# Mutating a minibinder against an NT5C-type 5' nucleotidase

The target is the NT5C-type 5' nucleotidase from Thermoanaerobacterium.

Target sequence: MINIMYFSGKVKDLRKFTNILTNVKGKLICCDIDNTLADVNTQLKKAGYDISKYPNPVLDQDFWTSYEALQMFIKAQKIKNTCKILDVLEELGADIFFATSRDIKLKQLTRKWIDKQGIWNFHEIYFTVSKHILEADVYVEDDPEQISKLLSLGKPVLIPSWQYNQGFDNENAIYFNI

Starting binder sequence: HFSKAKIKKFKKIILEELTKAMQQFYVDLDKLQESLGRPLSDEEIMALLAVRLAGTVKQIAKNLGITEQDVYDILAT

Predicted complex (target, then binder):
Amino acid sequence: MINIMYFSGKVKDLRKFTNILTNVKGKLICCDIDNTLADVNTQLKKAGYDISKYPNPVLDQDFWTSYEALQMFIKAQKIKNTCKILDVLEELGADIFFATSRDIKLKQLTRKWIDKQGIWNFHEIYFTVSKHILEADVYVEDDPEQISKLLSLGKPVLIPSWQYNQGFDNENAIYFNI
Amino acid sequence: HFSKAKIKKFKKIILEELTKAMQQFYVDLDKLQESLGRPLSDEEIMALLAVRLAGTVKQIAKNLGITEQDVYDILAT
């Protein structure tokens, strides 16, 4: 069935998404990886970490460079609804790019993971903490700090609904279900 | 069974037509709510949208010379 019917359940978000679809040809889409494309949160939850709040101070730089975190990146499954959204955008003429704040040392692991998930319709992966400098037309992002920055710049943001990123009441904030 | 190239061509056409139908649906919805003097609930709106999109799929299938099931199958690729 039509993926648009599945991923919102709220008319306001579906209407906003429809507006993006009508003007997406030739546009650049910047999509985050962790908890936007890759479901790392489910791996965190299985290991007993609290995923209800952002930031979680136990999930610091030492954690994200640990062997435990590496195994979570490897085991994470793609977020199907994000992939469906990207597929629709690409079919309507958008160019898809990924951007991640993962350490650049994880470049090969990240590319292998994307290949394993069967994700092919994208141009490149950028390893950067400053995603807004890529000057994309539309962003797909879960991180509240990044969402807030992008919305302040007037950028449309498609937001996978996590407990920690609720509450952005903005014409450019578009929630979709995971 | 369609070739990969034909599936991609049809998928683009189908998505473009569904997007147009959704845009027109929201125009018609605004007029309906104004005429009624009240907003519809999200459940009422989604039911009306489902009917509109089903009718659009039927028209797309006719215009492309394929079945309605073919349209749904192509969208699922």

Every structure and effect described here is predicted, and none is measured.

## Tyr26 to Phe

Relative to the starting binder, would Tyr26 to Phe in its first helix be expected to raise or lower binding?

Raise it, most likely. Tyrosine rests against the target's Arg15 and Thr18, and phenylalanine keeps those contacts while adding Leu14. The mutation removes only a hydroxyl, which suggests that this spot suits a fully nonpolar ring. This mutant becomes the parent sequence.

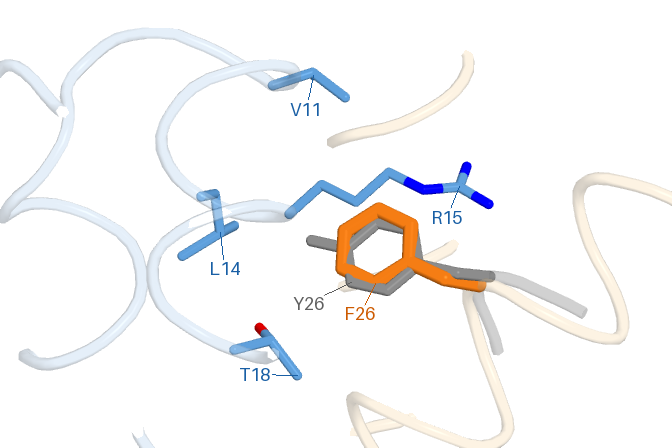
Tyr26 to Phe, with the old side chain in gray, the new one in orange, and target residues Val11, Leu14, Arg15 and Thr18 in blue. Throughout, dashed lines are the polar contacts of just the one model drawn; the text counts only contacts that most of the models share.

## Leu15 to Gln

How does Leu15 to Gln, in the binder's first helix, rate in the prediction: helpful, harmful or neutral?

Harmful. Leucine nestles against the target's Val88, Glu91 and Leu92, whereas glutamine keeps only Val88. The binder's Lys8 also loses its salt bridge to Glu91. A polar amide is probably a poor match for this largely greasy patch, and the parent keeps its leucine.

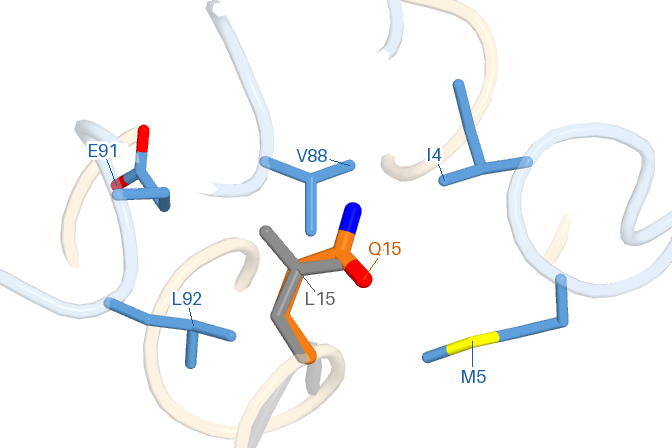
Leu15 to Gln beside the target's Val88, Glu91 and Leu92.

## Leu15 to Ile and Leu75 to Phe

Does pairing Leu15 to Ile with Leu75 to Phe, in the binder's third helix, help or hurt predicted binding?

It hurts. Isoleucine keeps leucine's partners, and Phe75 reaches the target's Met5 and Tyr6 from a position that had no steady contact. The binder's Lys12 even gains a hydrogen bond to the target's Glu91 backbone. However, binder residues Lys11, Thr19 and Met22 lose touch with the target's Glu91, Thr22 and Leu14, respectively. These losses may outweigh the gains, and neither mutation is kept.

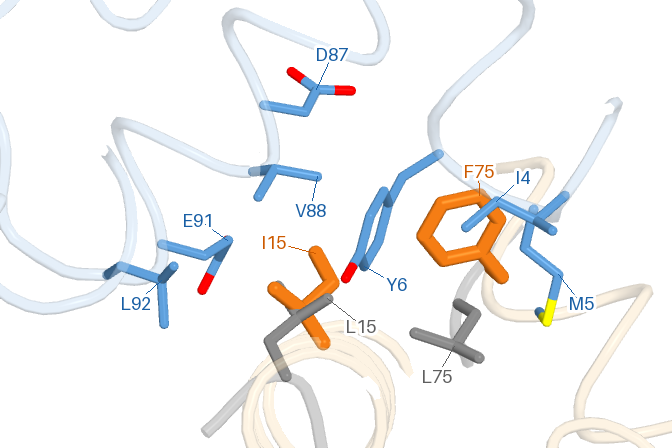
Leu15 to Ile and Leu75 to Phe, with target residues including Met5, Tyr6, Val88, Glu91 and Leu92.

## Asp42 to Ser and Leu75 to Phe

Is any binding penalty predicted from Asp42 to Ser, in the binder's second helix, together with Leu75 to Phe?

Yes, a large one. Aspartate lies against the target's Val11 and hydrogen-bonds to its backbone, while serine only grazes it. The binder's Met22 also loses the target's Leu14. In exchange, Phe75 meets the target's Ile4 and Met5, and the binder's Leu49 and Leu53 reach its partner's Tyr6. The lost hydrogen bond is a plausible cause, though the mutations cannot be judged separately. The parent stands.

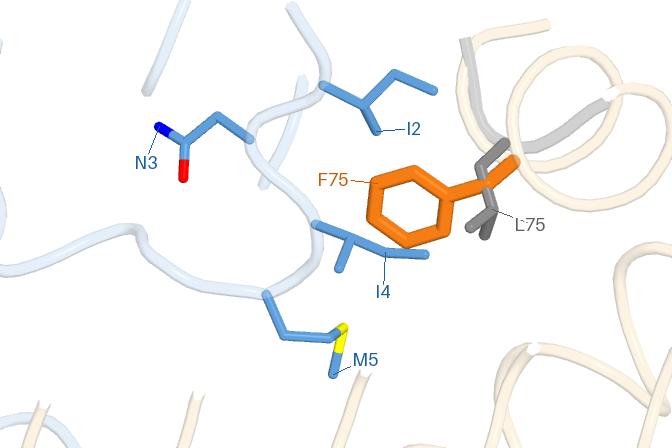
Leu75 to Phe near the target's Ile2, Asn3, Ile4 and Met5.

## Asp42 to Trp

Compared with the parent sequence, should Asp42 to Trp be expected to raise or lower binding?

Lower it, most likely by a lot. The binder adopts a different pose, in which residue 42 leaves the target's Val11 for its Ile74, Leu109, Lys112, Trp113 and Lys116. The bulky indole probably cannot take over aspartate's role at the original site, so the new contacts are better read as displacement than as progress. Asp42 stays.

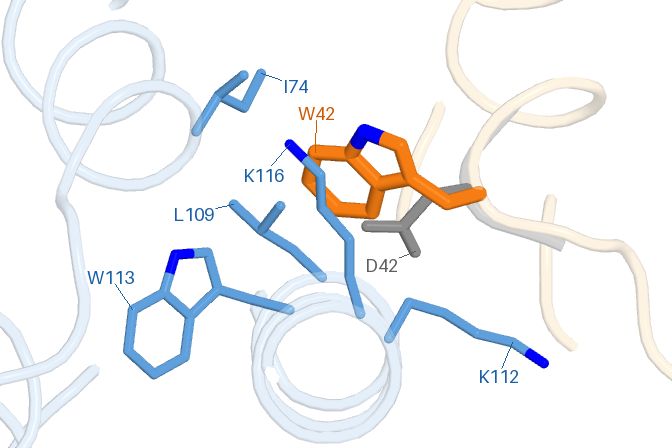
Asp42 to Trp, with the old binder laid onto the new pose, among the target's Ile74, Leu109, Lys112, Trp113 and Lys116.

## Phe26 to Gln

Is the modelled effect of Phe26 to Gln helpful, harmful or neutral?

Very harmful. The parent's ring covers the target's Leu14, Arg15 and Thr18, but the mutant cannot be placed on the target with confidence, so its contacts are unknown. A flexible polar side chain presumably fails to replace the broad nonpolar face of the ring. Phe26 is retained.

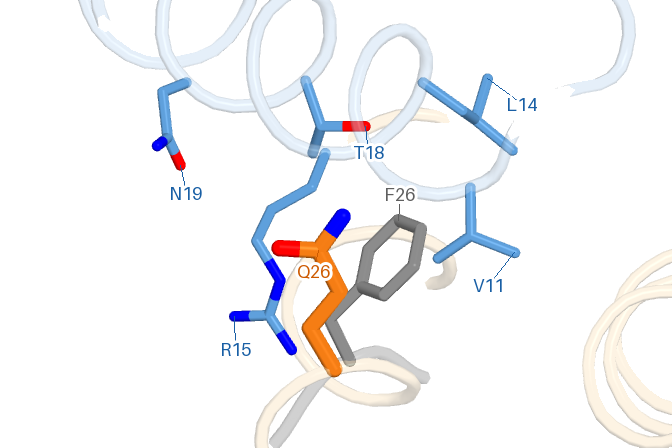
Phe26 to Gln with the target's Val11, Leu14, Arg15, Thr18 and Asn19.

## Leu15 to Thr

Is Leu15 to Thr predicted to help or hurt?

To hurt. Threonine still meets the target's Glu91 and Leu92 but gives up Val88. Nearby, the binder's Lys12 gains a backbone hydrogen bond to Glu91, and its Thr19 loses the target's Thr22. Being shorter and more polar than leucine, threonine probably fills the patch less well. The parent is unchanged.

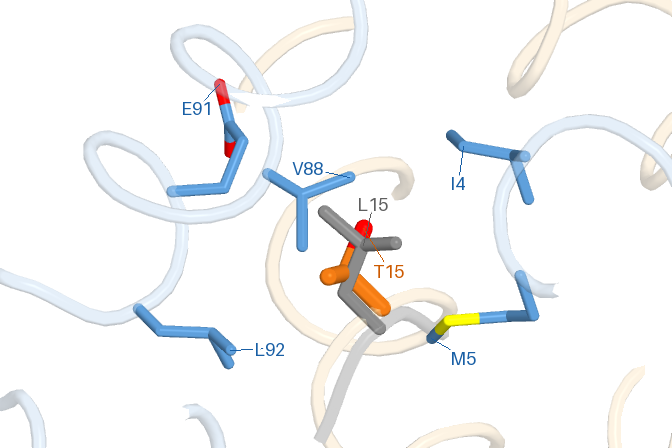
Leu15 to Thr next to the target's Val88, Glu91 and Leu92.

## Leu15 to Ile and Asp30 to Asn

Any computed binding penalty from Leu15 to Ile plus Asp30 to Asn, both in the binder's first helix?

Yes, a heavy one. Ile15 touches the same target residues as leucine, but the salt bridge from Asp30 to the target's Arg15 becomes a hydrogen bond from neutral asparagine. The binder's Asp42 also loses its hydrogen bond to the target's Val11 backbone. Giving up the charge pairing may be costly, though Asn30 is never tested alone. Both mutations are dropped.

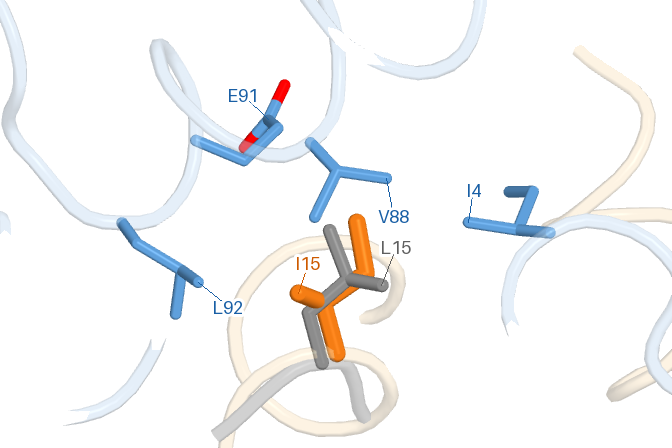
Leu15 to Ile with the target's Ile4, Val88, Glu91 and Leu92.

## Lys6 to Thr and Gln23 to Ala

Relative to the parent sequence, would Lys6 to Thr and Gln23 to Ala, both in the first helix, be expected to raise or lower binding?

Raise it, most likely. Position 6 has no steady contact with the target before or after. Gln23 leans on the target's Thr22, while alanine only brushes Thr18 and Thr22, so the contacts do not explain the gain. Alanine favors helices and might ease crowding, but neither mutation can be credited individually. This mutant becomes the parent sequence, carrying Phe26 with it.

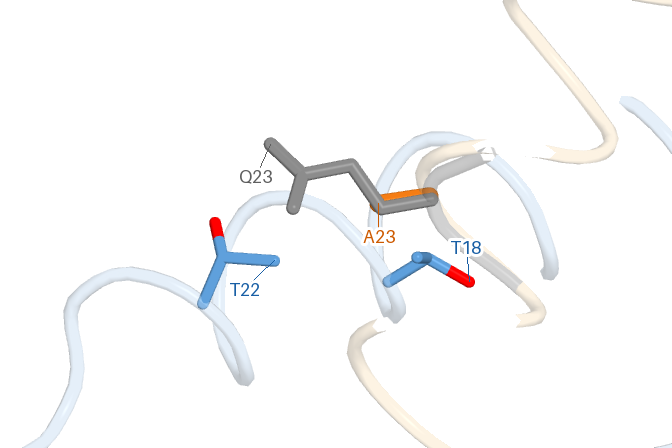
Gln23 to Ala opposite the target's Thr18 and Thr22.

## Phe26 to Tyr

In the new parent, does Phe26 to Tyr rate as helpful, harmful or neutral for predicted binding?

Strongly harmful. Here phenylalanine contacts the target's Val11, Leu14, Arg15 and Thr18, and tyrosine keeps only Arg15 and Thr18. The binder's Leu49 also parts from the target's Met5. As with the starting design, the hydroxyl seems to keep the ring away from its nonpolar partners. Phe26 stays.

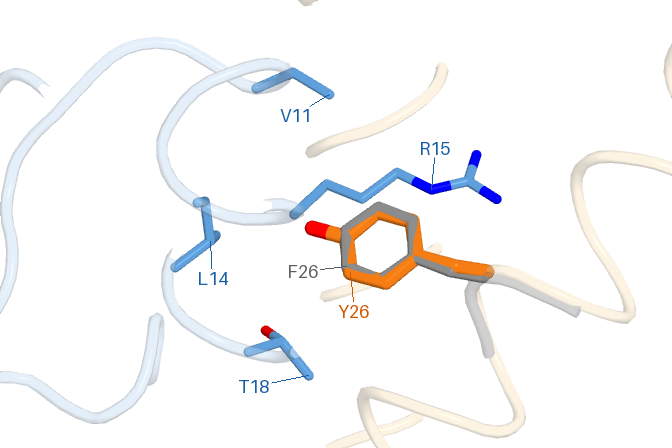
Phe26 to Tyr beside the target's Val11, Leu14, Arg15 and Thr18.

## Phe26 to Tyr and Tyr72 to Trp

Does Phe26 to Tyr help or hurt modelled binding when joined by Tyr72 to Trp in the binder's third helix?

The pair hurts badly. Tyr26 again lacks the target's Val11 and Leu14, while residue 72 trades the target's Ile2 for Met1. The binder's Met22 and Leu53 lose the target's Ile4 and Ile2, respectively. Tyr26 is already very costly alone, so tryptophan's own effect is unclear, beyond offering no rescue. Neither is adopted.

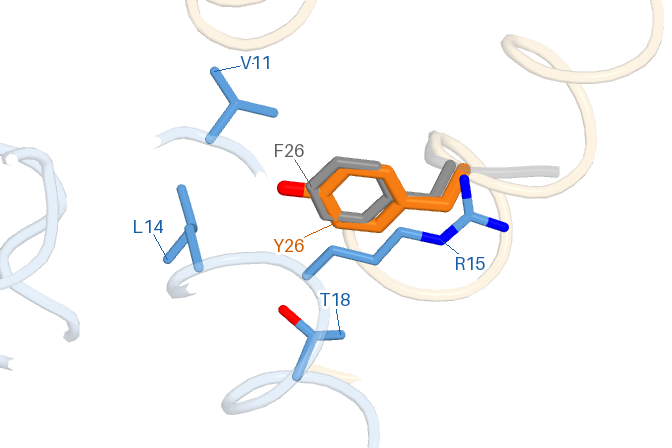
Phe26 to Tyr in the double mutant, with the target's Val11, Leu14, Arg15 and Thr18.

## Glu16 to Phe and Met22 to Asn

Is a binding penalty expected from Glu16 to Phe with Met22 to Asn, both in the binder's first helix?

Yes, there is a penalty. Glu16 sits against the target's Leu92, which phenylalanine hardly reaches. Met22 spans the target's Ile4, Leu14 and Thr18, whereas asparagine keeps only Thr18, a contact that the binder's Phe26 now loses. Both sites appear to give up nonpolar packing, and either could be responsible. The parent remains as it is.

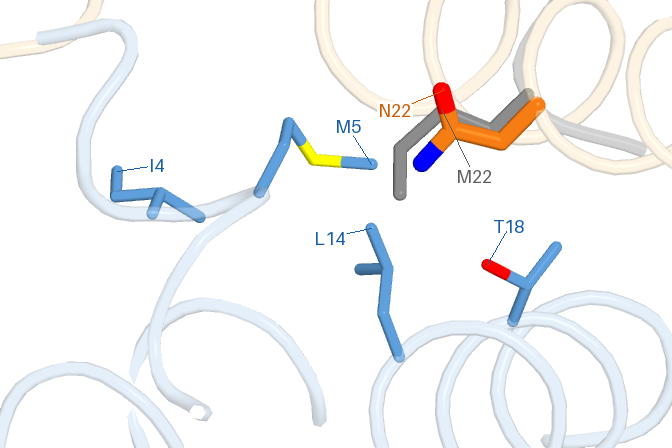
Met22 to Asn among the target's Ile4, Met5, Leu14 and Thr18.

## Thr19 to Ile and Phe26 to Met

Would Thr19 to Ile with Phe26 to Met, along the parent's first helix, be expected to raise or lower binding?

Most likely lower it, and sharply. Ile19 adds the target's Leu92 to threonine's contacts with Leu21 and Thr22. Met26, however, keeps only the target's Leu14 and Arg15, losing Val11 and Thr18. The binder's Leu15, Met22 and Met46 also lose the target's Leu92, Ile4 and Met5, respectively. Methionine may be too narrow to replace the ring, and isoleucine may compete with Leu15. Both are set aside.

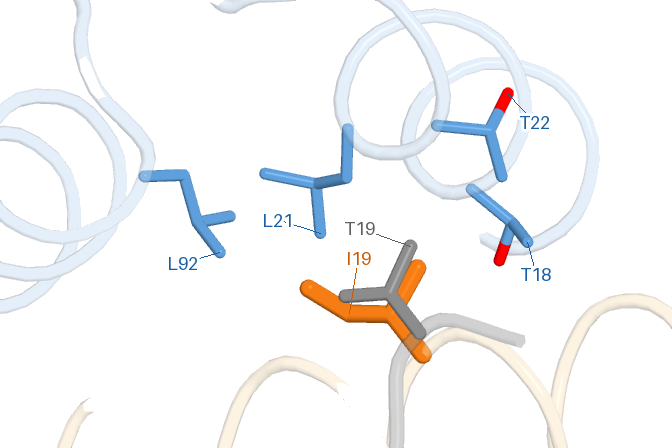
Thr19 to Ile near the target's Thr18, Leu21, Thr22 and Leu92.

## Leu15 to Met

Does Leu15 to Met help or hurt in the prediction?

It hurts. Methionine touches the target's Val88, Glu91 and Leu92 just as leucine does, so the local contacts offer no explanation, although the binder's Leu49 loses the target's Met5. Together with the earlier mutants here, this suggests that leucine's shape matters as well as its greasiness. Leu15 is kept.

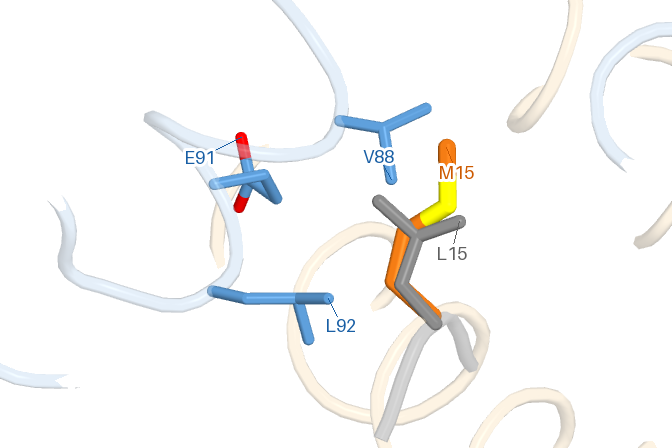
Leu15 to Met with the target's Val88, Glu91 and Leu92.

## Asp42 to Tyr and Ala50 to Leu

Any predicted binding penalty from Asp42 to Tyr and Ala50 to Leu, both in the binder's second helix?

Yes, a severe one. The pose shifts, and Tyr42 finds no lasting contact to replace aspartate's hold on the target's Val11. Position 50 goes from skimming the target's Met5 to skimming Met1. The binder's Met22, Phe26 and Met46 lose the target's Ile4, Thr18 and Met5, respectively. This fits a role for Asp42 in positioning the binder, though Leu50 may contribute. The parent is retained.

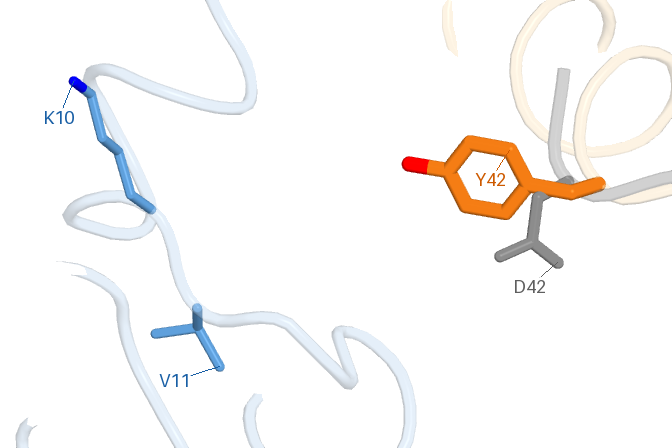
Asp42 to Tyr with the target's Lys10 and Val11.

## The resulting design

Which design comes out best? The one carrying Lys6 to Thr, Gln23 to Ala and Tyr26 to Phe. It is predicted to be far better than the starting binder, and its interface is modelled with confidence.

Final binder sequence: HFSKATIKKFKKIILEELTKAMAQFFVDLDKLQESLGRPLSDEEIMALLAVRLAGTVKQIAKNLGITEQDVYDILAT

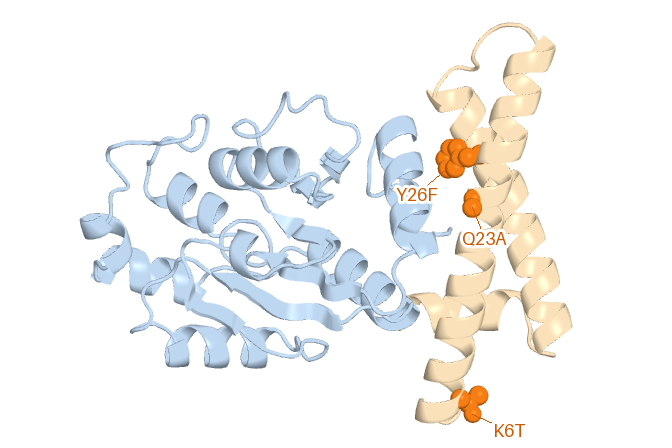
The whole final complex, with the target in pale blue, the binder in pale orange and the side chains that differ from the start as orange spheres.

## What does this target want from a binder?

The predictions favor a closely fitted nonpolar center. On the binder's first helix, that means phenylalanine at 26 against the target's Val11, Leu14, Arg15 and Thr18, leucine at 15 against its Val88, Glu91 and Leu92, and probably a long nonpolar side chain such as methionine at 22. The binder's Leu18, Ile45, Met46, Leu49, Leu53 and Tyr72 extend this surface over the target's N-terminal region, though none is tested alone. Alanine at 23 and threonine at 6 are favored as a pair.

Around that center, the favored design has matched polar groups. Its Asp42 hydrogen-bonds to the target's Val11 backbone, its Asp30 pairs with the target's Arg15, and its Lys8 pairs with the target's Glu90 and Glu91.

The predictions argue against adding polarity at binder positions 15 and 26, swapping Leu15 even for a similar nonpolar residue, or replacing Asp42, since every mutant lacking it fares far worse. They also give no support to gaining contacts with bulkier side chains when the central packing loosens in exchange.